Fitting a helical minibinder to pyruvate kinase

This site on pyruvate kinase from Desulfosporosinus mixes hydrophobic side chains with charged ones, across helix, strands and loops. A binder must cover the nonpolar surface while leaving each charge either a partner or access to water.

The target sequence, possibly a single domain of the enzyme, is: MAIIIDRFEGDFAVVEINGQAKKDISKTDIPVTAKEGDVIKFVNGMYEIDVEETKRIKDEVEKMMRDLWR

The 92-residue starting binder is: DKDMDRKLREMLRLANIFQREVIKNNAPEETKQQARKIFRLIEKIKRKAAVAQEIKENDPEGREAALRETIISKQVSELIIKLIEKLIREVQ

Backbone model:
Amino acid sequence: MAIIIDRFEGDFAVVEINGQAKKDISKTDIPVTAKEGDVIKFVNGMYEIDVEETKRIKDEVEKMMRDLWR
Amino acid sequence: DKDMDRKLREMLRLANIFQREVIKNNAPEETKQQARKIFRLIEKIKRKAAVAQEIKENDPEGREAALRETIISKQVSELIIKLIEKLIREVQ
């Protein structure tokens, strides 16, 4: 299950679940360091940043964007 | 995937606007090449998204990887949208 922060709107983060459904999560329920594009995971009733999956996705995104400027 | 389809349409819409502005403003060859590269990347994203969608619908073993590919495609699409909006402003 992939939960990704799409954007922030006021006191909420809008997240996308498995590329389909969007849901609003209160900013108080996610780490203060979370940013747009971060993958989060729900562990023991709390949201945490999935650092490894966030990095894997970011690296692939950068790879595709790099080829654009070549 | 409705969200991915929306992003693809928006990218194409903006890419066409950018191309028209490049012609209208007689932009240099470097900028014309940039417009061509953007269309090629959009086609690559469209192809990858279509493959990922088929896997999600038809291949339970490949589903998790296909979801990841869809995520990557959506994030690249958002960056391209923001980039094209910037390029349109700069060429005007």
């Amino acid at each position: 299950m992939a939960i990704i922060i799409d954007r922030f709107e006021g006191d909420f983060a809008v997240v996308e679940i498995n590329g389909q459904a969007k849901k609003d999560i209160s900013k108080t329920d996610i780490p203060v360091t979370a940013k747009e594009g971060d993958v989060i995971k729900f562990v023991n009733g709390m949201y945490e940043i999935d650092v490894e999956e966030t990095k894997r996705i970011k690296d692939e995104v950068e790879k595709m964007m790099r080829d654009l400027w070549r | 995937d409705k969200d991915m389809d929306r992003k693809l349409r928006e990218m194409l819409r903006l890419a066409n606007i950018f191309q028209r502005e490049v012609i209208k403003n007689n932009a240099p060859e470097e900028t014309k090449q940039q417009a061509r590269k953007i269309f090629r990347l959009i086609e690559k994203i469209k192809r990858k998204a279509a493959v990922a969608q088929e896997i999600k619908e038809n291949d339970p073993e490949g589903r998790e990887a296909a979801l990841r590919e869809t995520i990557i495609s959506k994030q690249v699409s958002e960056l391209i949208i923001k980039l094209i909006e910037k390029l349109i402003r700069e060429v005007q």

The structures here are modeled, so every effect on binding is a prediction. Each mutant is compared with the baseline, the best design so far. All mutations are in the binder, and target residues are identified as such.

1. Q75M is predicted to be neutral. In helix 3, glutamine only grazes target I4, G37, I57 and V61, whereas methionine packs against the three hydrophobic side chains. Binder I71 meanwhile loses target I57, which may offset the gain. The starting design remains the baseline.

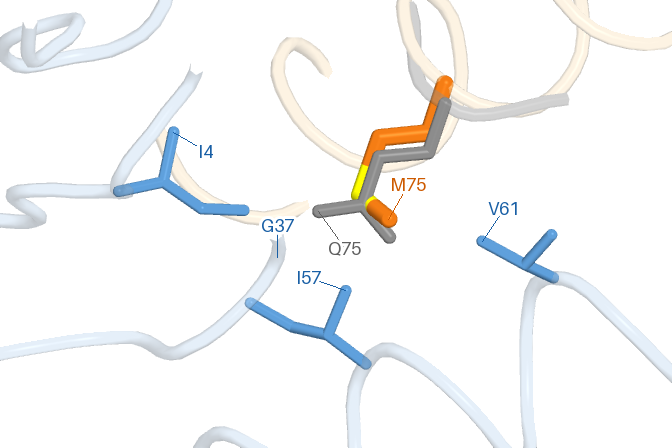
Q75M, with the old side chain in gray, the new one in orange, and target I4, G37, I57 and V61 in blue. In every panel, a dashed line is a polar contact in that particular model; only those that persist from model to model count as bonds in the text.

2. I71L/I72Y/I80L ranks worse and is dropped. Position 71 keeps target I4 but loses I57, tyrosine adds target M64 to the contacts of position 72, and position 80 stays on target M65. Binder L79 loses that methionine. Altered helix 3 packing may be responsible, but no single mutation can be blamed.

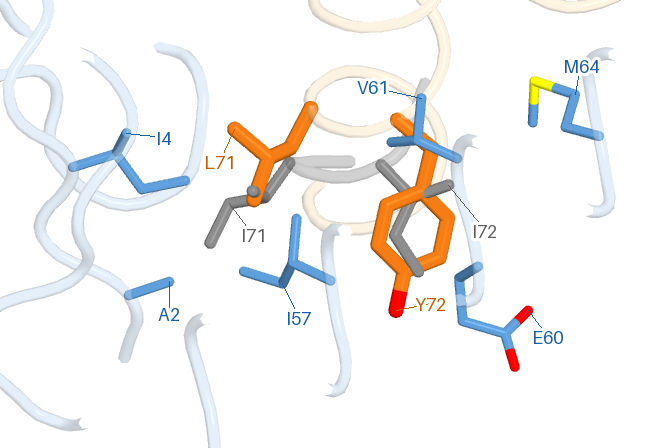
I72Y and I71L beside target I4, I57, E60, V61 and M64.

3. With I80T, computed binding goes up, giving a new baseline. Threonine only brushes target M65, on which isoleucine rested, but the binder shifts and its K37 and I38 reach target W69. The benefit may come from this repositioning of helix 2.

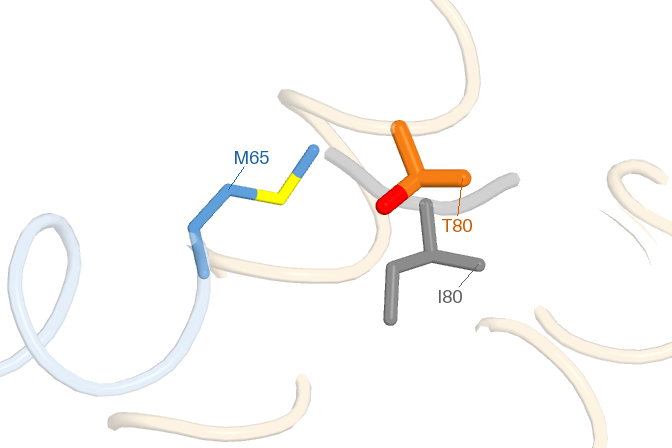
I80T next to target M65.

4. T70L/E78K/T80V comes out ahead in the prediction and is carried forward. E78 had no stable partner, whereas lysine forms salt bridges with target D6 and E36 and a hydrogen bond to the D6 backbone. Valine restores packing on target M65, and position 70 loses a faint contact with target G19. A positive charge suits this acidic patch, although its effect is not isolated.

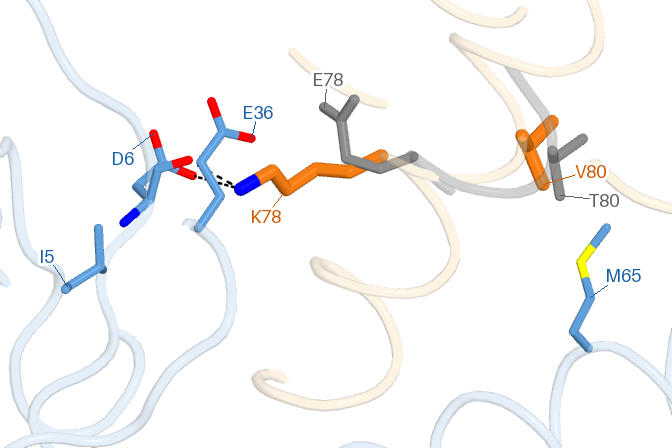
E78K and T80V with target I5, D6, E36 and M65.

5. Predicted affinity decreases with D3V/K7L/Q75F, which is set aside. Phenylalanine extends the packing of position 75 from target V61 to I4 and G37. However, helix 1 gives up two salt bridges, binder D3 to target K22 and binder K7 to target D6. Either the lost pairs or the bulky ring could be costly.

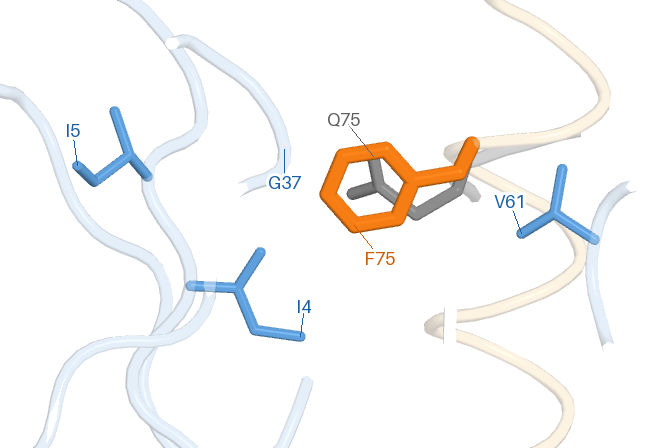
Q75F among target I4, I5, G37 and V61.

6. I45L/E69A/L83E ranks about the same, so the baseline stands. Leucine at 45 firms up a marginal contact with target L68. Position 69 loses a light touch on target M64, as does position 83 on target M65 and W69, suggesting that these fringe contacts matter little.

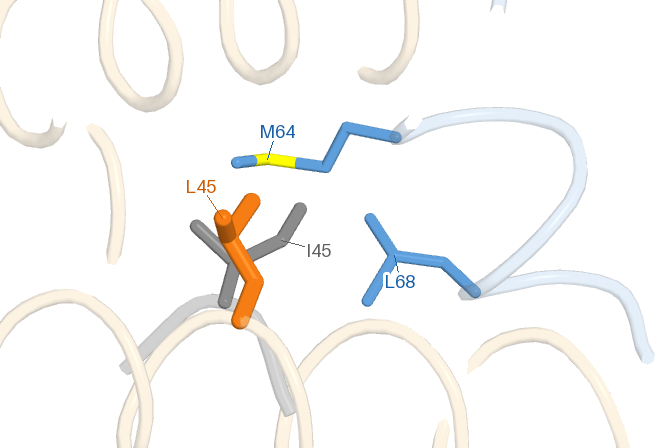
I45L near target M64 and L68.

7. D3S/I72V/Q75F is predicted to be deleterious and is not kept. Serine forfeits the salt bridge to target K22, and the shorter valine no longer packs against target I57. Phenylalanine again adds target I4 and G37, and again the extra packing accompanies a net loss.

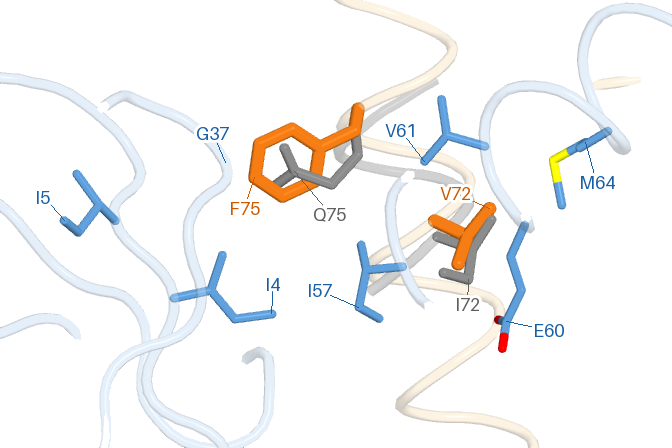
I72V and Q75F facing target I4, G37, I57, E60, V61 and M64.

8. Predicted affinity increases with L67N/K78R/L79I, which becomes the baseline. Position 67 trades packing on target Q20 for a hydrogen bond to the target N18 backbone. Arginine lets go of target D6 but lies against target E36, keeping that salt bridge, while position 79 eases away from target V61. Better-placed polar contacts may explain the gain.

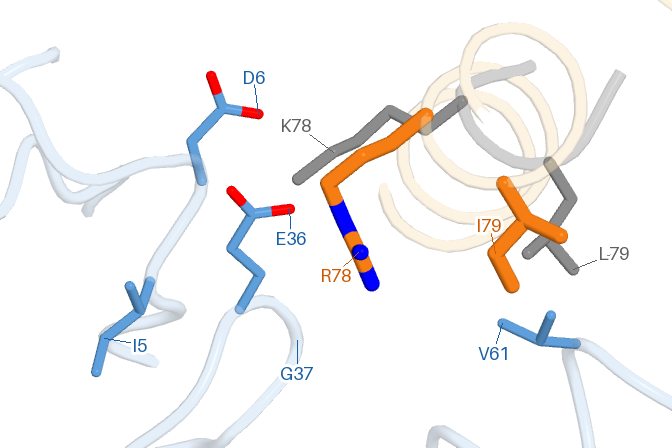
K78R and L79I with target D6, E36, G37 and V61.

9. N67L/R78K/V80T ranks far worse and is discarded. Leucine rests on target N18, but its side chain cannot make the hydrogen bond. Lysine pairs with target D6 instead of E36, while binder K7 loses its own bridge to that aspartate. Threonine loosens the contact with target M65; its earlier success was against isoleucine, in a different background.

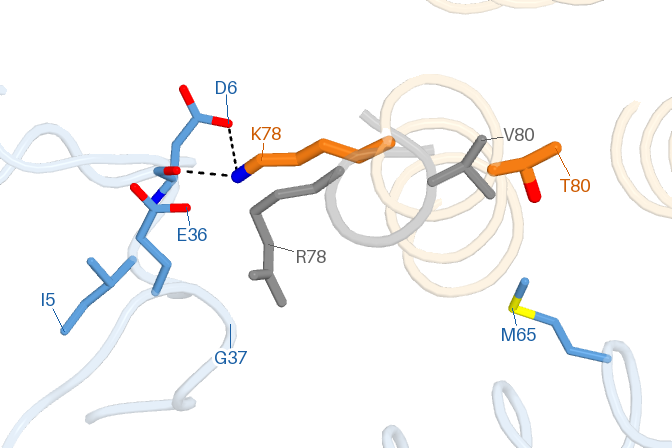
R78K and V80T beside target D6, E36 and M65.

10. Computed binding goes down sharply with R40K/I71L/Q75N, leaving the baseline in place. Position 40 has no lasting contact before or after. Leucine adds target I4, and position 75 moves from target V61 to I4. The damage may be indirect, since binder N67 loses its hydrogen bond and binder R78 its salt bridge.

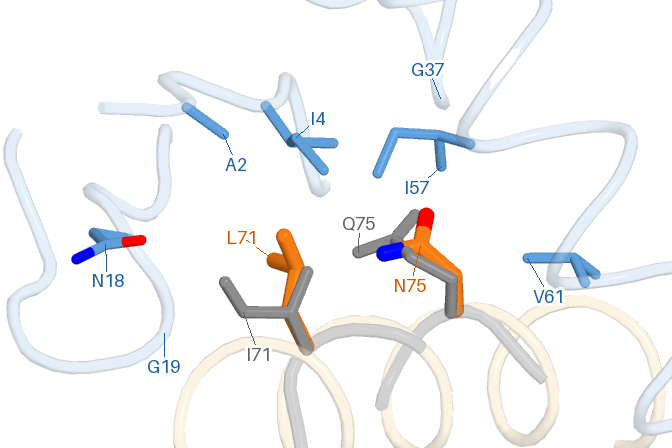
I71L and Q75N among target I4, N18, G19 and V61.

11. K7R/I72L/R78L falls far behind in the prediction and is rejected. I72 packed against target I57, E60, V61 and M64, but in the shifted complex leucine merely skims target R56, I57 and E60. Position 78 exchanges its salt bridge for packing on target I4 and D6, and position 7 switches its bridge from target D6 to E16. Both shape and charge pairing plausibly suffer.

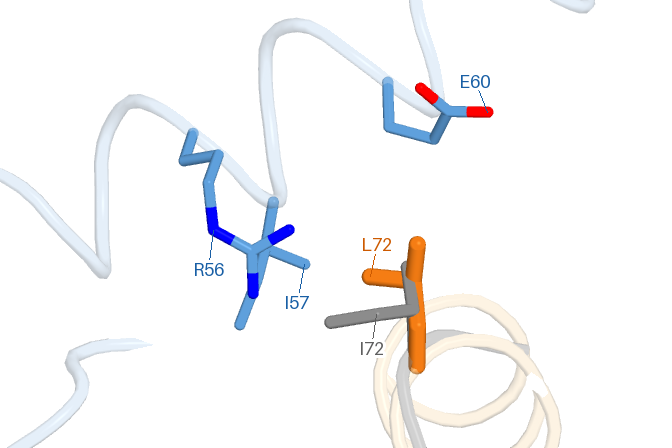
I72L with target R56, I57 and E60, the old binder superimposed on the new pose.

12. K7Y/K44E/E69L is predicted to be strongly deleterious, and the baseline holds. Tyrosine loses the bridge to target D6, and position 69 slackens against target M64. Glutamate at 44 still touches target L68 but cannot donate lysine's hydrogen bonds to the backbone of target L68 and R70, a likely part of the cost.

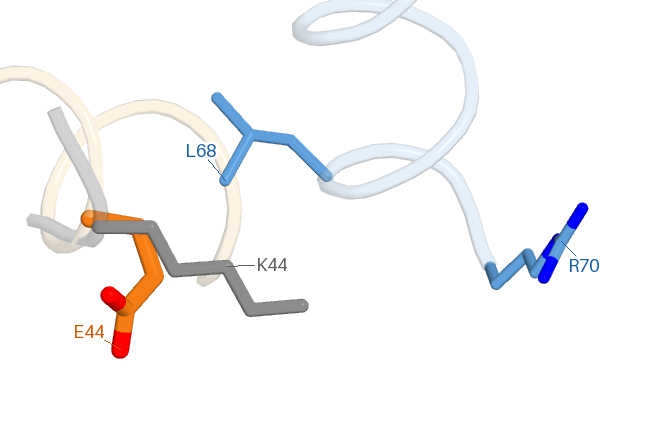
K44E next to target L68 and R70.

13. Predicted affinity decreases steeply for K7P/L41I/R68T, so it is dropped. Position 41 retains target L68 and W69. Threonine, however, loses arginine's salt bridges to target E53 and E60, while proline removes the bridge to target D6 and may disturb helix 1.

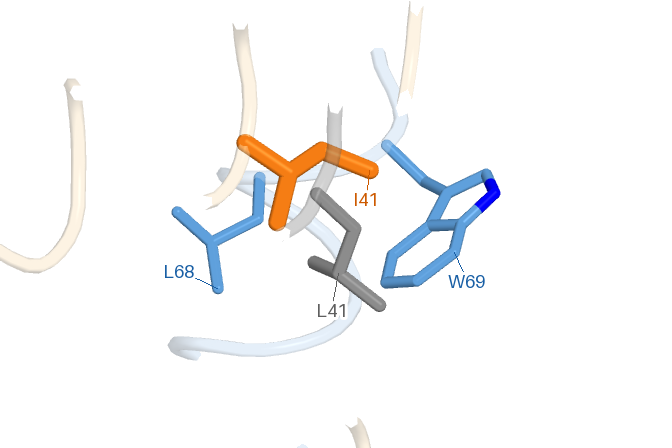
L41I against target L68 and W69.

14. K48R leaves computed binding essentially unchanged and is not adopted. Both residues lie against target M64 and L68, presumably through the nonpolar stems that lysine and arginine share.

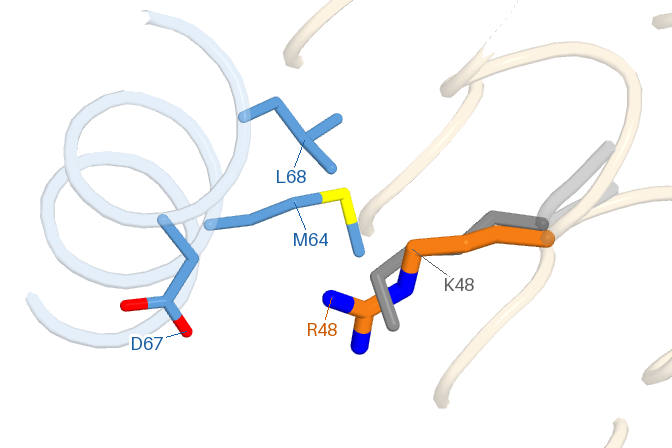
K48R near target M64, D67 and L68.

15. K74E/I79S/V80S ranks much worse and is set aside. K74 formed a salt bridge with target E16 and a hydrogen bond to the target G19 backbone. Glutamate pairs with target K22 instead, but probably suffers repulsion from nearby target D6 and E16. Position 79 gains packing on target M65 as position 80 largely loses it.

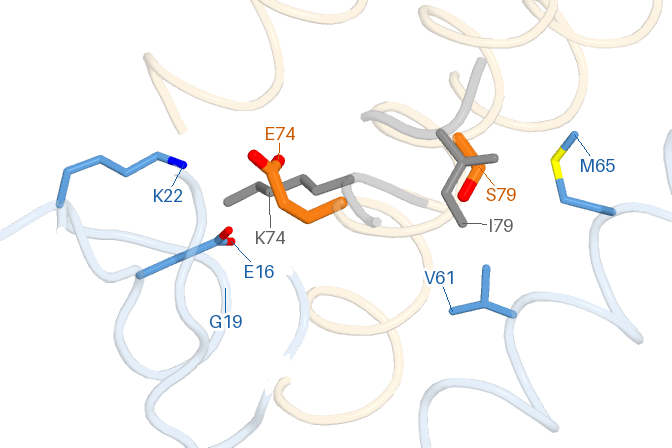
K74E and I79S with target E16, G19, K22, V61 and M65.

16. Q75W comes out far behind in the prediction. Tryptophan leaves target V61 and spreads over target I4, I5, D6, E36 and G37, while binder K7 loses its salt bridge and binder K74 its packing on target E16. Since methionine was tolerated in the starting design, the trouble may be the large, rigid ring rather than hydrophobicity.

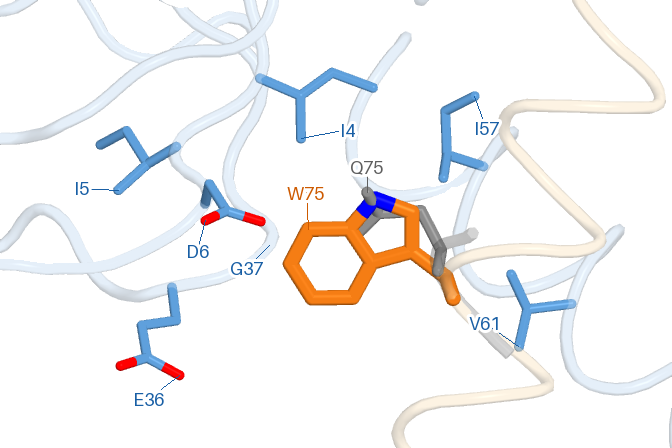
Q75W among target I4, I5, D6, E36, G37 and V61.

The best design is mutant 8, whose predicted binding is far better than that of the start. It carries L67N/T70L/E78R/L79I/I80V, giving the sequence: DKDMDRKLREMLRLANIFQREVIKNNAPEETKQQARKIFRLIEKIKRKAAVAQEIKENDPEGREAANRELIISKQVSRIVIKLIEKLIREVQ

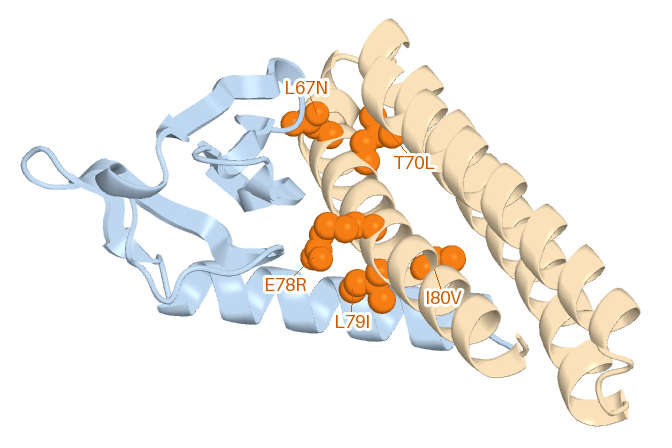
The final complex, with the target in pale blue, the binder in pale orange, and side chains that differ from the start as orange spheres.

The predictions favor a hydrophobic center of modest-sized side chains. Binder I72, V76 and V80 cover target I57, V61, M64 and M65, while binder I38 and L41 together cover target L68 and W69. Position 75 accepts glutamine or methionine, and position 48 lysine or arginine.

Around this center, they favor hydrogen-bond donors and positive charges: binder N67 and K44 against the target backbone, R68 against target E53 and E60, K74 against target E16, R78 against target E36, and K7 against target D6.

They most directly disfavor tryptophan at 75. Phenylalanine there, replacement of I72, acids at 44 or 74, and loss of the surrounding polar pairs also look best avoided, although that evidence comes from combined mutations.